The starting design is a 64-residue minibinder set against RsfS, a ribosomal silencing factor from Clostridiaceae. All the structures and binding outcomes here come from computer prediction, not from measurement.

Target sequence: MDNKLMELVEKIVQVIDDKHGEDILALDISKVSSICDYFIITTGASIRQVKSICDEIEDQLAKIDVIPRHKEGYHNGKWILLDYGDIVIHIFHEEDRGFYSLERIWKDAEIVNIDKAVKDNI

Starting binder sequence: SNLSPAEEEAEFQKKKKIIFDLISKALEKGKIEDAELADELRDLVVEHPGASDFLIRFFESLAQ

The predicted pose of the binder on its target:
Amino acid sequence: MDNKLMELVEKIVQVIDDKHGEDILALDISKVSSICDYFIITTGASIRQVKSICDEIEDQLAKIDVIPRHKEGYHNGKWILLDYGDIVIHIFHEEDRGFYSLERIWKDAEIVNIDKAVKDNI
Amino acid sequence: SNLSPAEEEAEFQKKKKIIFDLISKALEKGKIEDAELADELRDLVVEHPGASDFLIRFFESLAQ
Repeated sequence: MDNKLMELVEKIVQVIDDKHGEDILALDISKVSSICDYFIITTGASIRQVKSICDEIEDQLAKIDVIPRHKEGYHNGKWILLDYGDIVIHIFHEEDRGFYSLERIWKDAEIVNIDKAVKDNI
Repeated sequence: SNLSPAEEEAEFQKKKKIIFDLISKALEKGKIEDAELADELRDLVVEHPGASDFLIRFFESLAQ
């Protein structure tokens, strides 16, 4: 069960890295909140890139029948939230300070090692 | 949803009040470290009305 969920986290990180998302961070939230098991957080350099990352995540996960429960903030593009239940994905525009404000709250969450997923490009 | 712009705004104002009350509660419990961070989080709520449902759940969990 945890292996399948972690495989999905790694796939999402791969997709983000392929779309050149920056500051990719995966957090194990399961020990600090009941809201989900994992956050995945990344930054795009432009609103267009933020939306492109979101679109690609949705497209790739749809190929394996994984559909988000909820999507917020797409029109604005400064903070897009994709809620997959056990995984919640946050895509911030780099000029939006919200990432750092929220990061300060969950600083005690365990950081997930994603080195394998980030390097699969090569 | 088929909500008009006025209905969307009214719904957001209700959610904003809920989130602001939860932020204040989390600050009182020491889960938000100081009033400056609480004010930054309130600004985040105002700037991102599309995230309101998530922020309600998040701050409910934090304020327990």

The binder meets the target mainly through its second and third helices. From the second, Leu37, Leu41 and Leu44 lie along a target helix that includes Gly98, Ser101, Arg104 and Ile105. From the third, Phe54 settles among the target's Ile35, Phe39, Trp79, Leu81 and His90, while Phe58 leans on Ile105 and Trp106. The binder's connecting loop passes over Trp79, and salt bridges link binder Glu33 and Glu40 to target Arg104, and binder Arg57 to target Asp83.

Each step makes one replacement in the binder and is compared with the template, meaning the best design so far.

Q: Is the binder predicted to attach better after Leu55→Lys?

A: No, about as before. Leu55, in the binder's third helix, rests against the target's Trp79, and lysine does too. Its long hydrocarbon stem can probably stand in for leucine while the charged tip reaches toward water. The template keeps leucine.

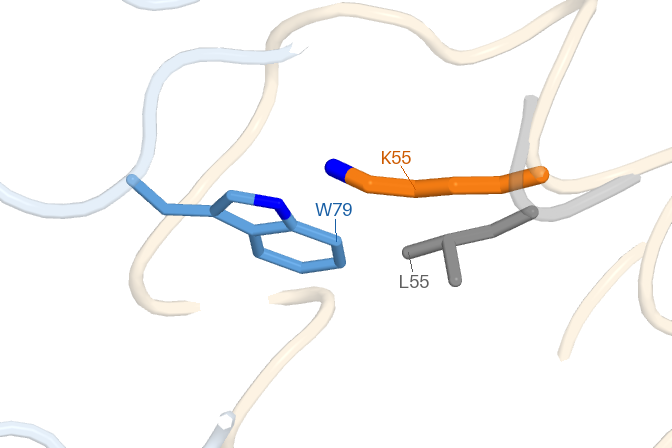
Leu55→Lys beside target Trp79, with the old side chain in gray, the new one in orange and target residues in blue. These views use one predicted model apiece and draw its polar contacts as dashes; the description keeps to bonds found in a majority of the models.

Q: What happens to affinity when Ala51→Glu is introduced?

A: Predicted affinity holds steady. Ala51 sits in the binder's connecting loop and touches target Trp79. Glutamate keeps that contact, reaches target Glu72 and forms a hydrogen bond to the backbone of Gly73. Bringing two acidic side chains together may cancel whatever the new bond offers, and the replacement is set aside.

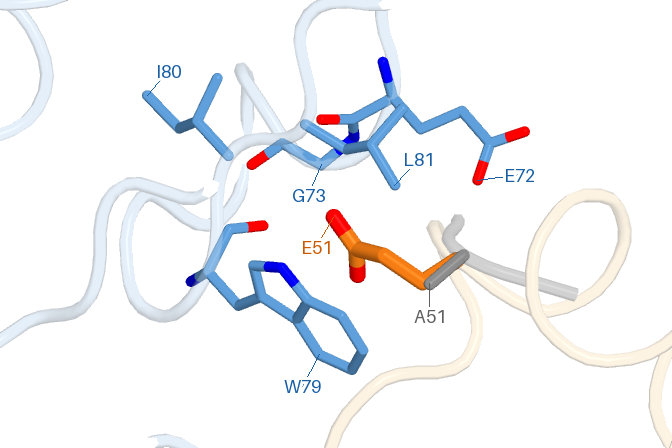
Ala51→Glu with target Glu72, Gly73, Trp79, Ile80 and Leu81.

Q: Is Leu55→Met worth making?

A: Not for binding, as no real change is expected. Methionine, another flexible nonpolar residue, lies against target Trp79 just as leucine does. Together with the lysine result, this suggests that the position accepts various side chains with some hydrocarbon to offer the ring. Leucine stays.

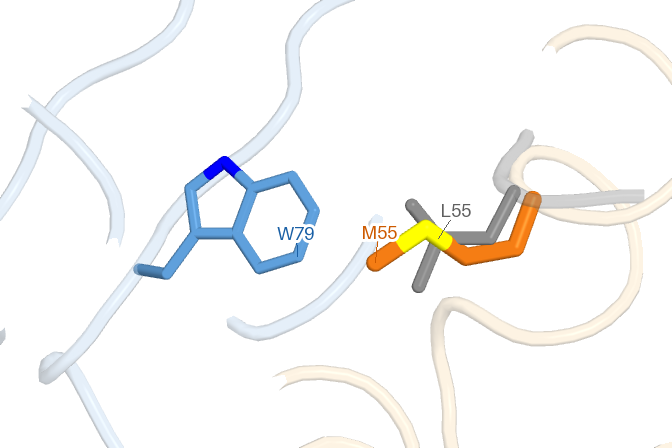
Leu55→Met next to target Trp79.

Q: Does Phe59→Asp push affinity up or down?

A: Down, the prediction says. Phe59, in the binder's third helix, only grazes target Ile105. With aspartate there, the binder has no reliable placement, so no new contacts can be read. A large nonpolar ring may support the binder's own fold as well as the edge of the interface, jobs that suit a short, charged side chain poorly. The template retains Phe59.

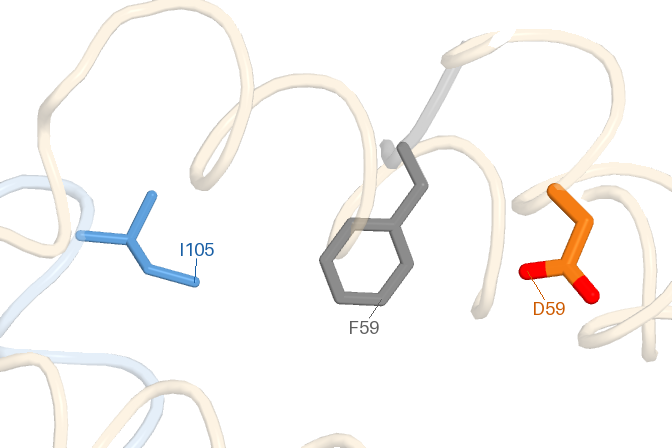
Phe59→Asp near target Ile105, with the variant laid onto the earlier design's pose.

Q: After Leu41→Ala, does binding go down?

A: No, it is predicted to stay level. Leu41, in the binder's second helix, presses on target Ser101 and Ile105, whereas alanine just brushes Ile105. Meanwhile the binder's Leu37 and Phe59 both settle onto Ile105, so neighbors may be making up for the missing bulk. The template is unchanged.

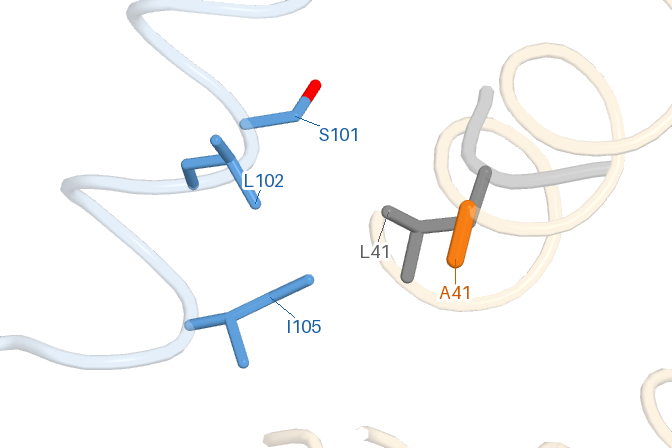
Leu41→Ala facing target Ser101, Leu102 and Ile105.

Q: Would the binder attach better with Glu33→Asp?

A: No, the modelled attachment is much the same. Glu33, in the loop before the binder's second helix, forms a salt bridge with target Arg104. The shorter aspartate pairs with target Lys107 instead. Trading one positive partner for another appears to be an even exchange, and glutamate remains.

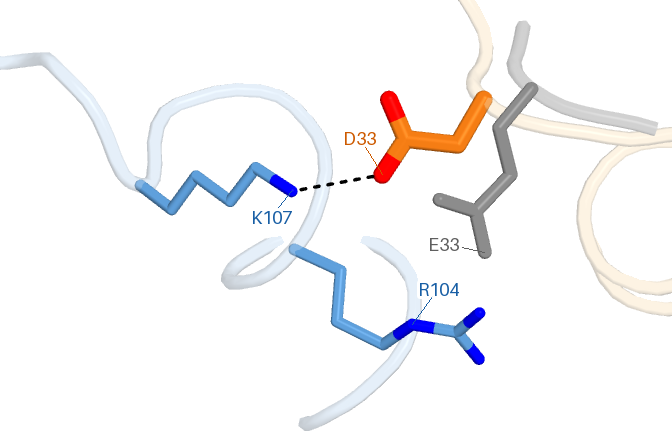
Glu33→Asp with target Arg104 and Lys107.

Q: How does affinity respond to Leu37→His?

A: Predicted affinity rises. Leu37, in the binder's second helix, lies against target Ser101 and Arg104. Histidine keeps the contact with Arg104 and adds a hydrogen bond to the backbone of Ser101. A ring that can both pack and hydrogen-bond plausibly suits this polar patch better than leucine does.

Elsewhere, binder Glu40 gives up its hydrogen bond to Ser101, while binder Phe58 and Phe59 close onto target Phe39 and Ile105, respectively. His37 goes into the template.

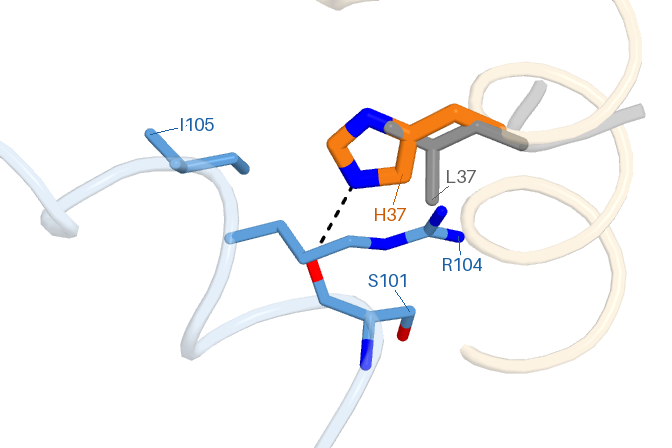
Leu37→His among target Ser101, Arg104 and Ile105.

Q: What about Ser52→Ala, is that worthwhile?

A: Not for binding, which is expected to stay about the same. Ser52, at the start of the binder's third helix, has no lasting contact with the target, and alanine comes only into glancing reach of target Glu72. The interface seems to ask little of this position, and the template keeps serine.

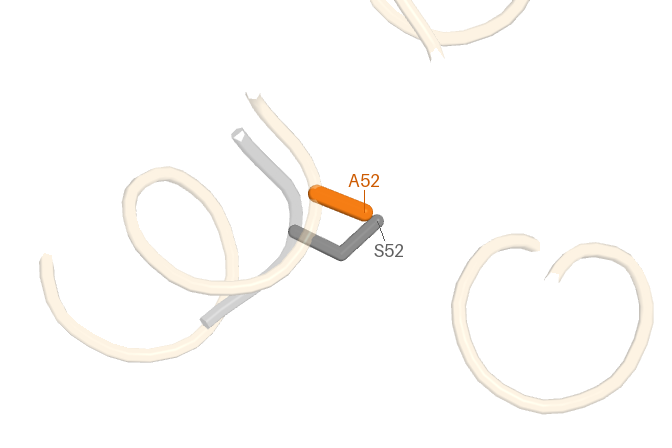
Ser52→Ala, with no target residue close enough to be drawn.

Q: Which way does Ala51→Asn move affinity?

A: Up, and by a large predicted margin. Like alanine, asparagine at this loop position touches target Trp79, but it also hydrogen-bonds to that residue's backbone. Binder Ser61 gains a hydrogen bond to target Ser34 as well.

Glutamate here also found a backbone partner, yet brought no benefit, so a hydrogen bond alone is not the explanation. Asparagine is shorter and neutral, and it probably fastens the loop to the strand bearing Trp79 without putting negative charge beside target Glu72. The template now carries His37 and Asn51.

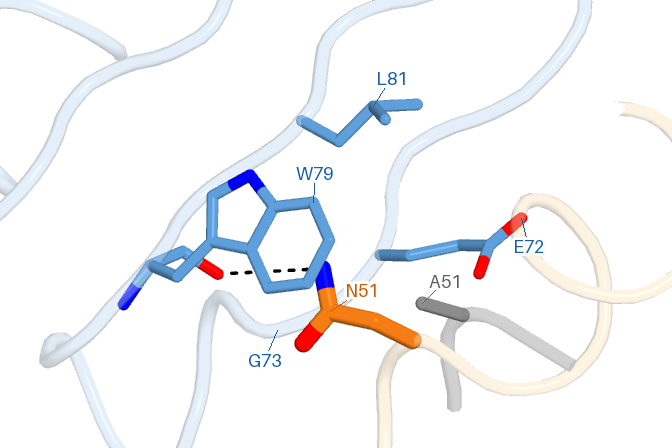
Ala51→Asn with target Glu72, Gly73, Trp79 and Leu81.

Q: Does binding drop after Gly50→Asp?

A: No, it stays level in the prediction. Gly50, in the binder's connecting loop, skims target Glu72 and Gly73. Aspartate skims the same residues, along with Asn76, without engaging any of them firmly. There seems to be room for a side chain but little for this one to do, so glycine stays.

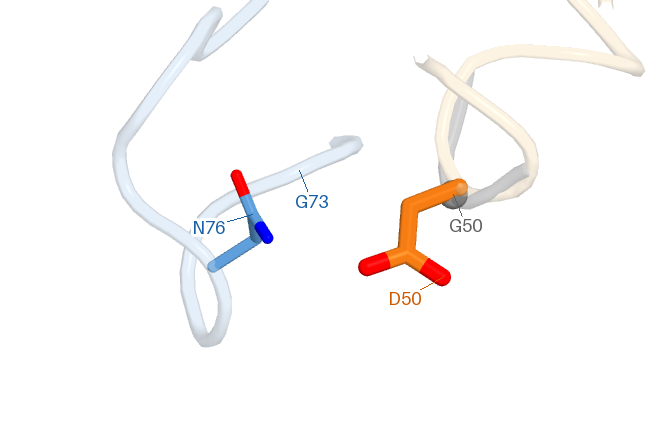
Gly50→Asp near target Gly73 and Asn76.

Q: Does the binder attach better after Phe54→Tyr?

A: No, it is predicted to attach far less well. In the template, Phe54 of the binder's third helix nestles among target Ile35, Trp79, Leu81 and His90, and its backbone hydrogen-bonds to Glu72. Tyrosine keeps all of this and also reaches target Val88, while binder Phe59 slips off Ile105.

The likely trouble is the added hydroxyl, which enters a mostly nonpolar pocket and shows no hydrogen bond to repay the loss of surrounding water. Touching more of the target need not mean fitting it better. Phe54 is kept.

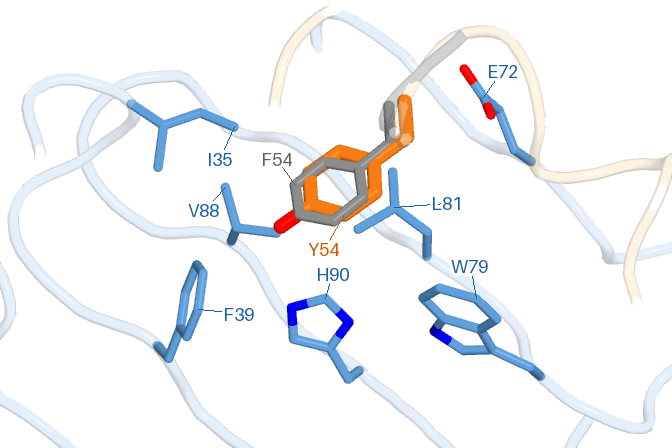
Phe54→Tyr surrounded by target Ile35, Phe39, Glu72, Trp79, Leu81, Val88 and His90.

Q: What does Leu44→Val do to affinity?

A: Computed affinity rises. Leu44, in the binder's second helix, touches target Trp79, Gly98 and Leu102. The smaller valine holds on to Gly98 and Leu102 but no longer reaches Trp79, and binder Ser61 loses a hydrogen bond to target Ser34.

Those losses do not explain a gain. One possibility is that leucine is a little too bulky here and valine lets the helices sit together more comfortably. Val44 joins His37 and Asn51 in the template.

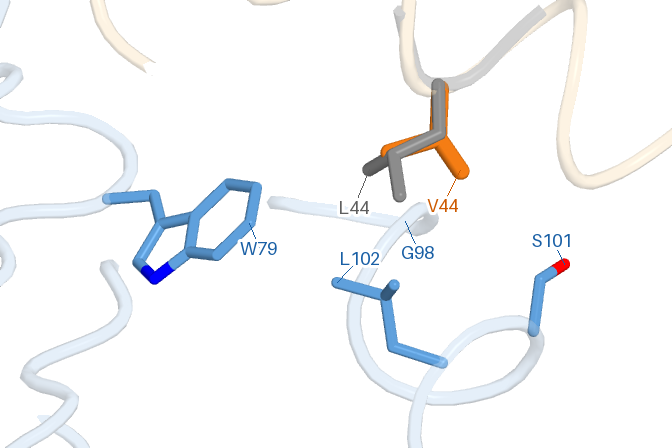
Leu44→Val with target Trp79, Gly98, Ser101 and Leu102.

Q: Is Phe59→Ala worth considering?

A: Probably not, since binding is predicted to fall. In the current template, binder Phe59 rests on target Ile105, and alanine makes no steady contact. Binder Leu41 also loses Ile105, Phe58 leaves target Phe39, and Arg57 loses its salt bridge to target Glu72. New contacts, including binder His37 on Ile105, apparently fail to compensate.

Both aspartate and alanine fare worse here, which points to the missing nonpolar bulk more than to charge alone. The template holds on to Phe59.

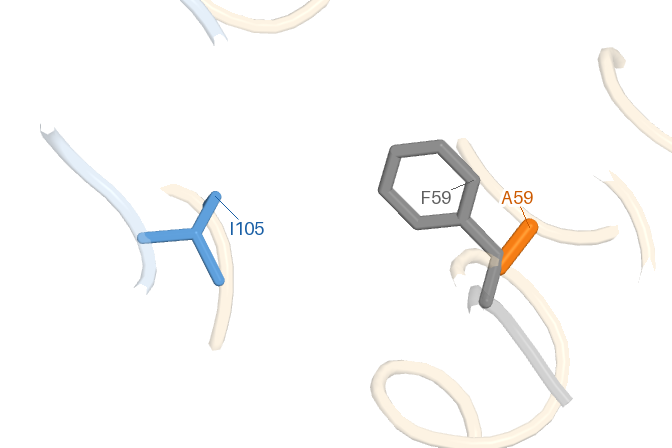
Phe59→Ala beside target Ile105.

Q: On the current template, does Leu41→Ala send affinity up or down?

A: Down, and the predicted fall is large. Binder Leu41 now lies against target Ser101, Leu102 and Ile105, and alanine keeps steady contact with none of them. Binder His37 also loses its hydrogen bond to the Ser101 backbone, bonding to Arg104 instead.

The same replacement made little difference in the starting design. With His37 and Val44 in place of the flanking leucines, there may be less nonpolar bulk to cover the gap, though the comparison cannot single out which intervening change matters. Tolerance at a position can depend on the rest of the design. Leu41 stays.

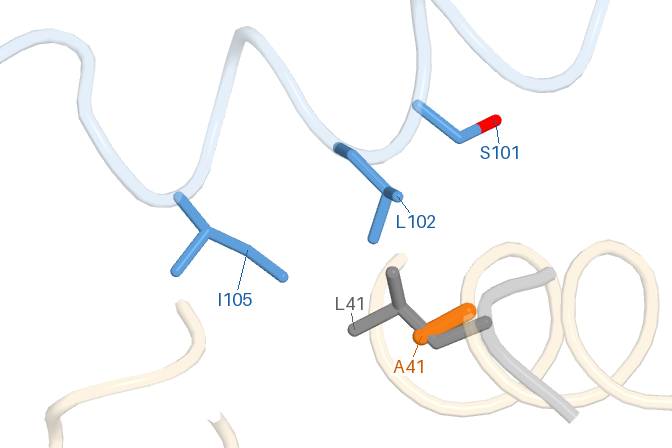
Leu41→Ala in the current template, opposite target Ser101, Leu102 and Ile105.

Q: Does binding go down with Leu41→Pro?

A: Yes, it is predicted to go down sharply. Leucine's contacts with target Ser101, Leu102 and Ile105 give way to a complex too uncertain to interpret. Proline lacks leucine's reach and cannot donate the backbone hydrogen bond a helix needs, so it probably distorts the binder's second helix too. The template keeps leucine.

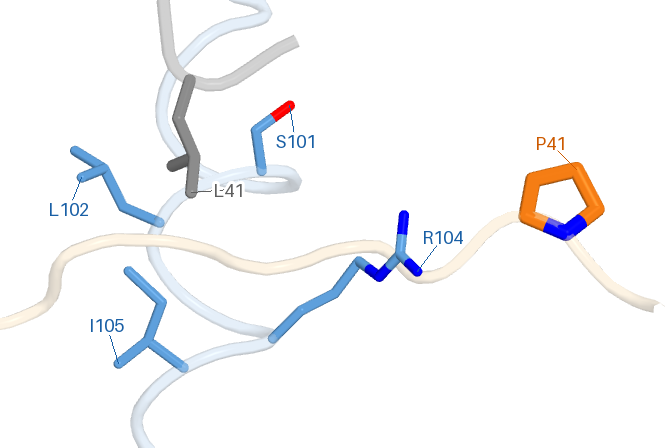
Leu41→Pro near target Ser101, Leu102, Arg104 and Ile105, with the variant laid onto the earlier design's pose.

Q: Is attachment any better after Ala63→Leu?

A: No, it is predicted to be about as before. Position 63 is at the end of the binder's third helix, where neither side chain stays in touch with the target. Nearby, a hydrogen bond to target Ser34 passes from binder Ser61 to Gln64. Extra nonpolar bulk seems to offer little without a surface to meet, and alanine remains.

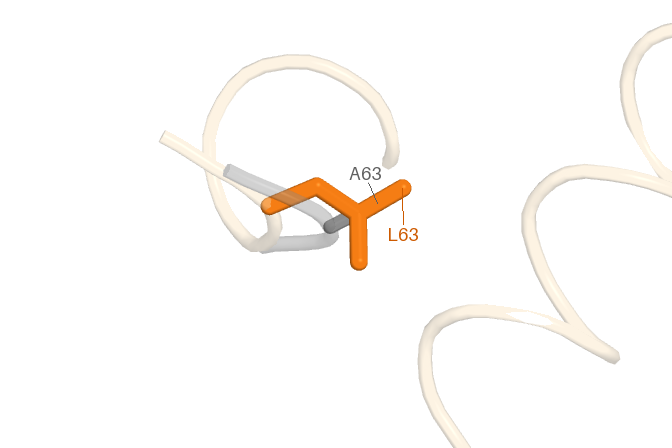
Ala63→Leu, with no target residue near enough to be drawn.

The best design overall carries Leu37→His, Ala51→Asn and Leu44→Val. It is predicted to bind far better than the starting design, and its interface is modelled with confidence.

Final binder sequence: SNLSPAEEEAEFQKKKKIIFDLISKALEKGKIEDAEHADELRDVVVEHPGNSDFLIRFFESLAQ

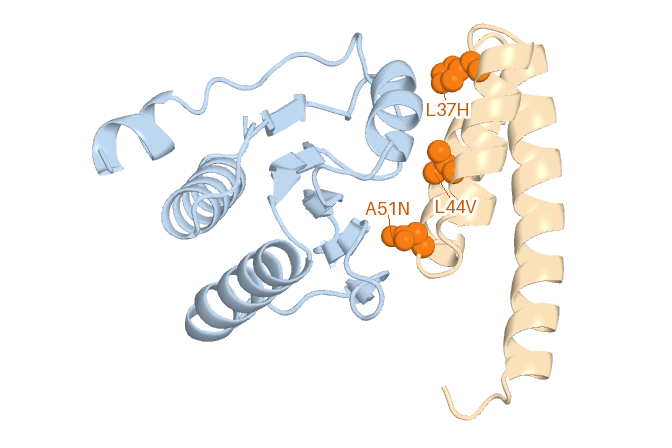
The whole final complex, with the target in pale blue, the binder in pale orange and the side chains that differ from the start as orange spheres.

For this target, the predictions favor a nonpolar center with well-placed polar groups around it. Binder position 54 does best with phenylalanine in the pocket by target Ile35, Trp79, Leu81 and His90. Along the target helix, they favor leucine at binder position 41, phenylalanine at 59 beside Ile105, and compact valine at 44 against Gly98 and Leu102. Binder Phe58 adds to this surface, though it goes untested.

At the edges, the predictions favor histidine at binder position 37 and asparagine at 51, which hydrogen-bond to the target backbone at Ser101 and Trp79. An acidic residue at binder position 33 finds a partner in target Arg104 or Lys107, and positions 50, 52, 55 and 63 tolerate the replacements tried. The predictions argue against a hydroxyl on the ring at 54, a small or acidic residue at 59, proline at 41, and alanine at 41 once the other favored replacements are in place.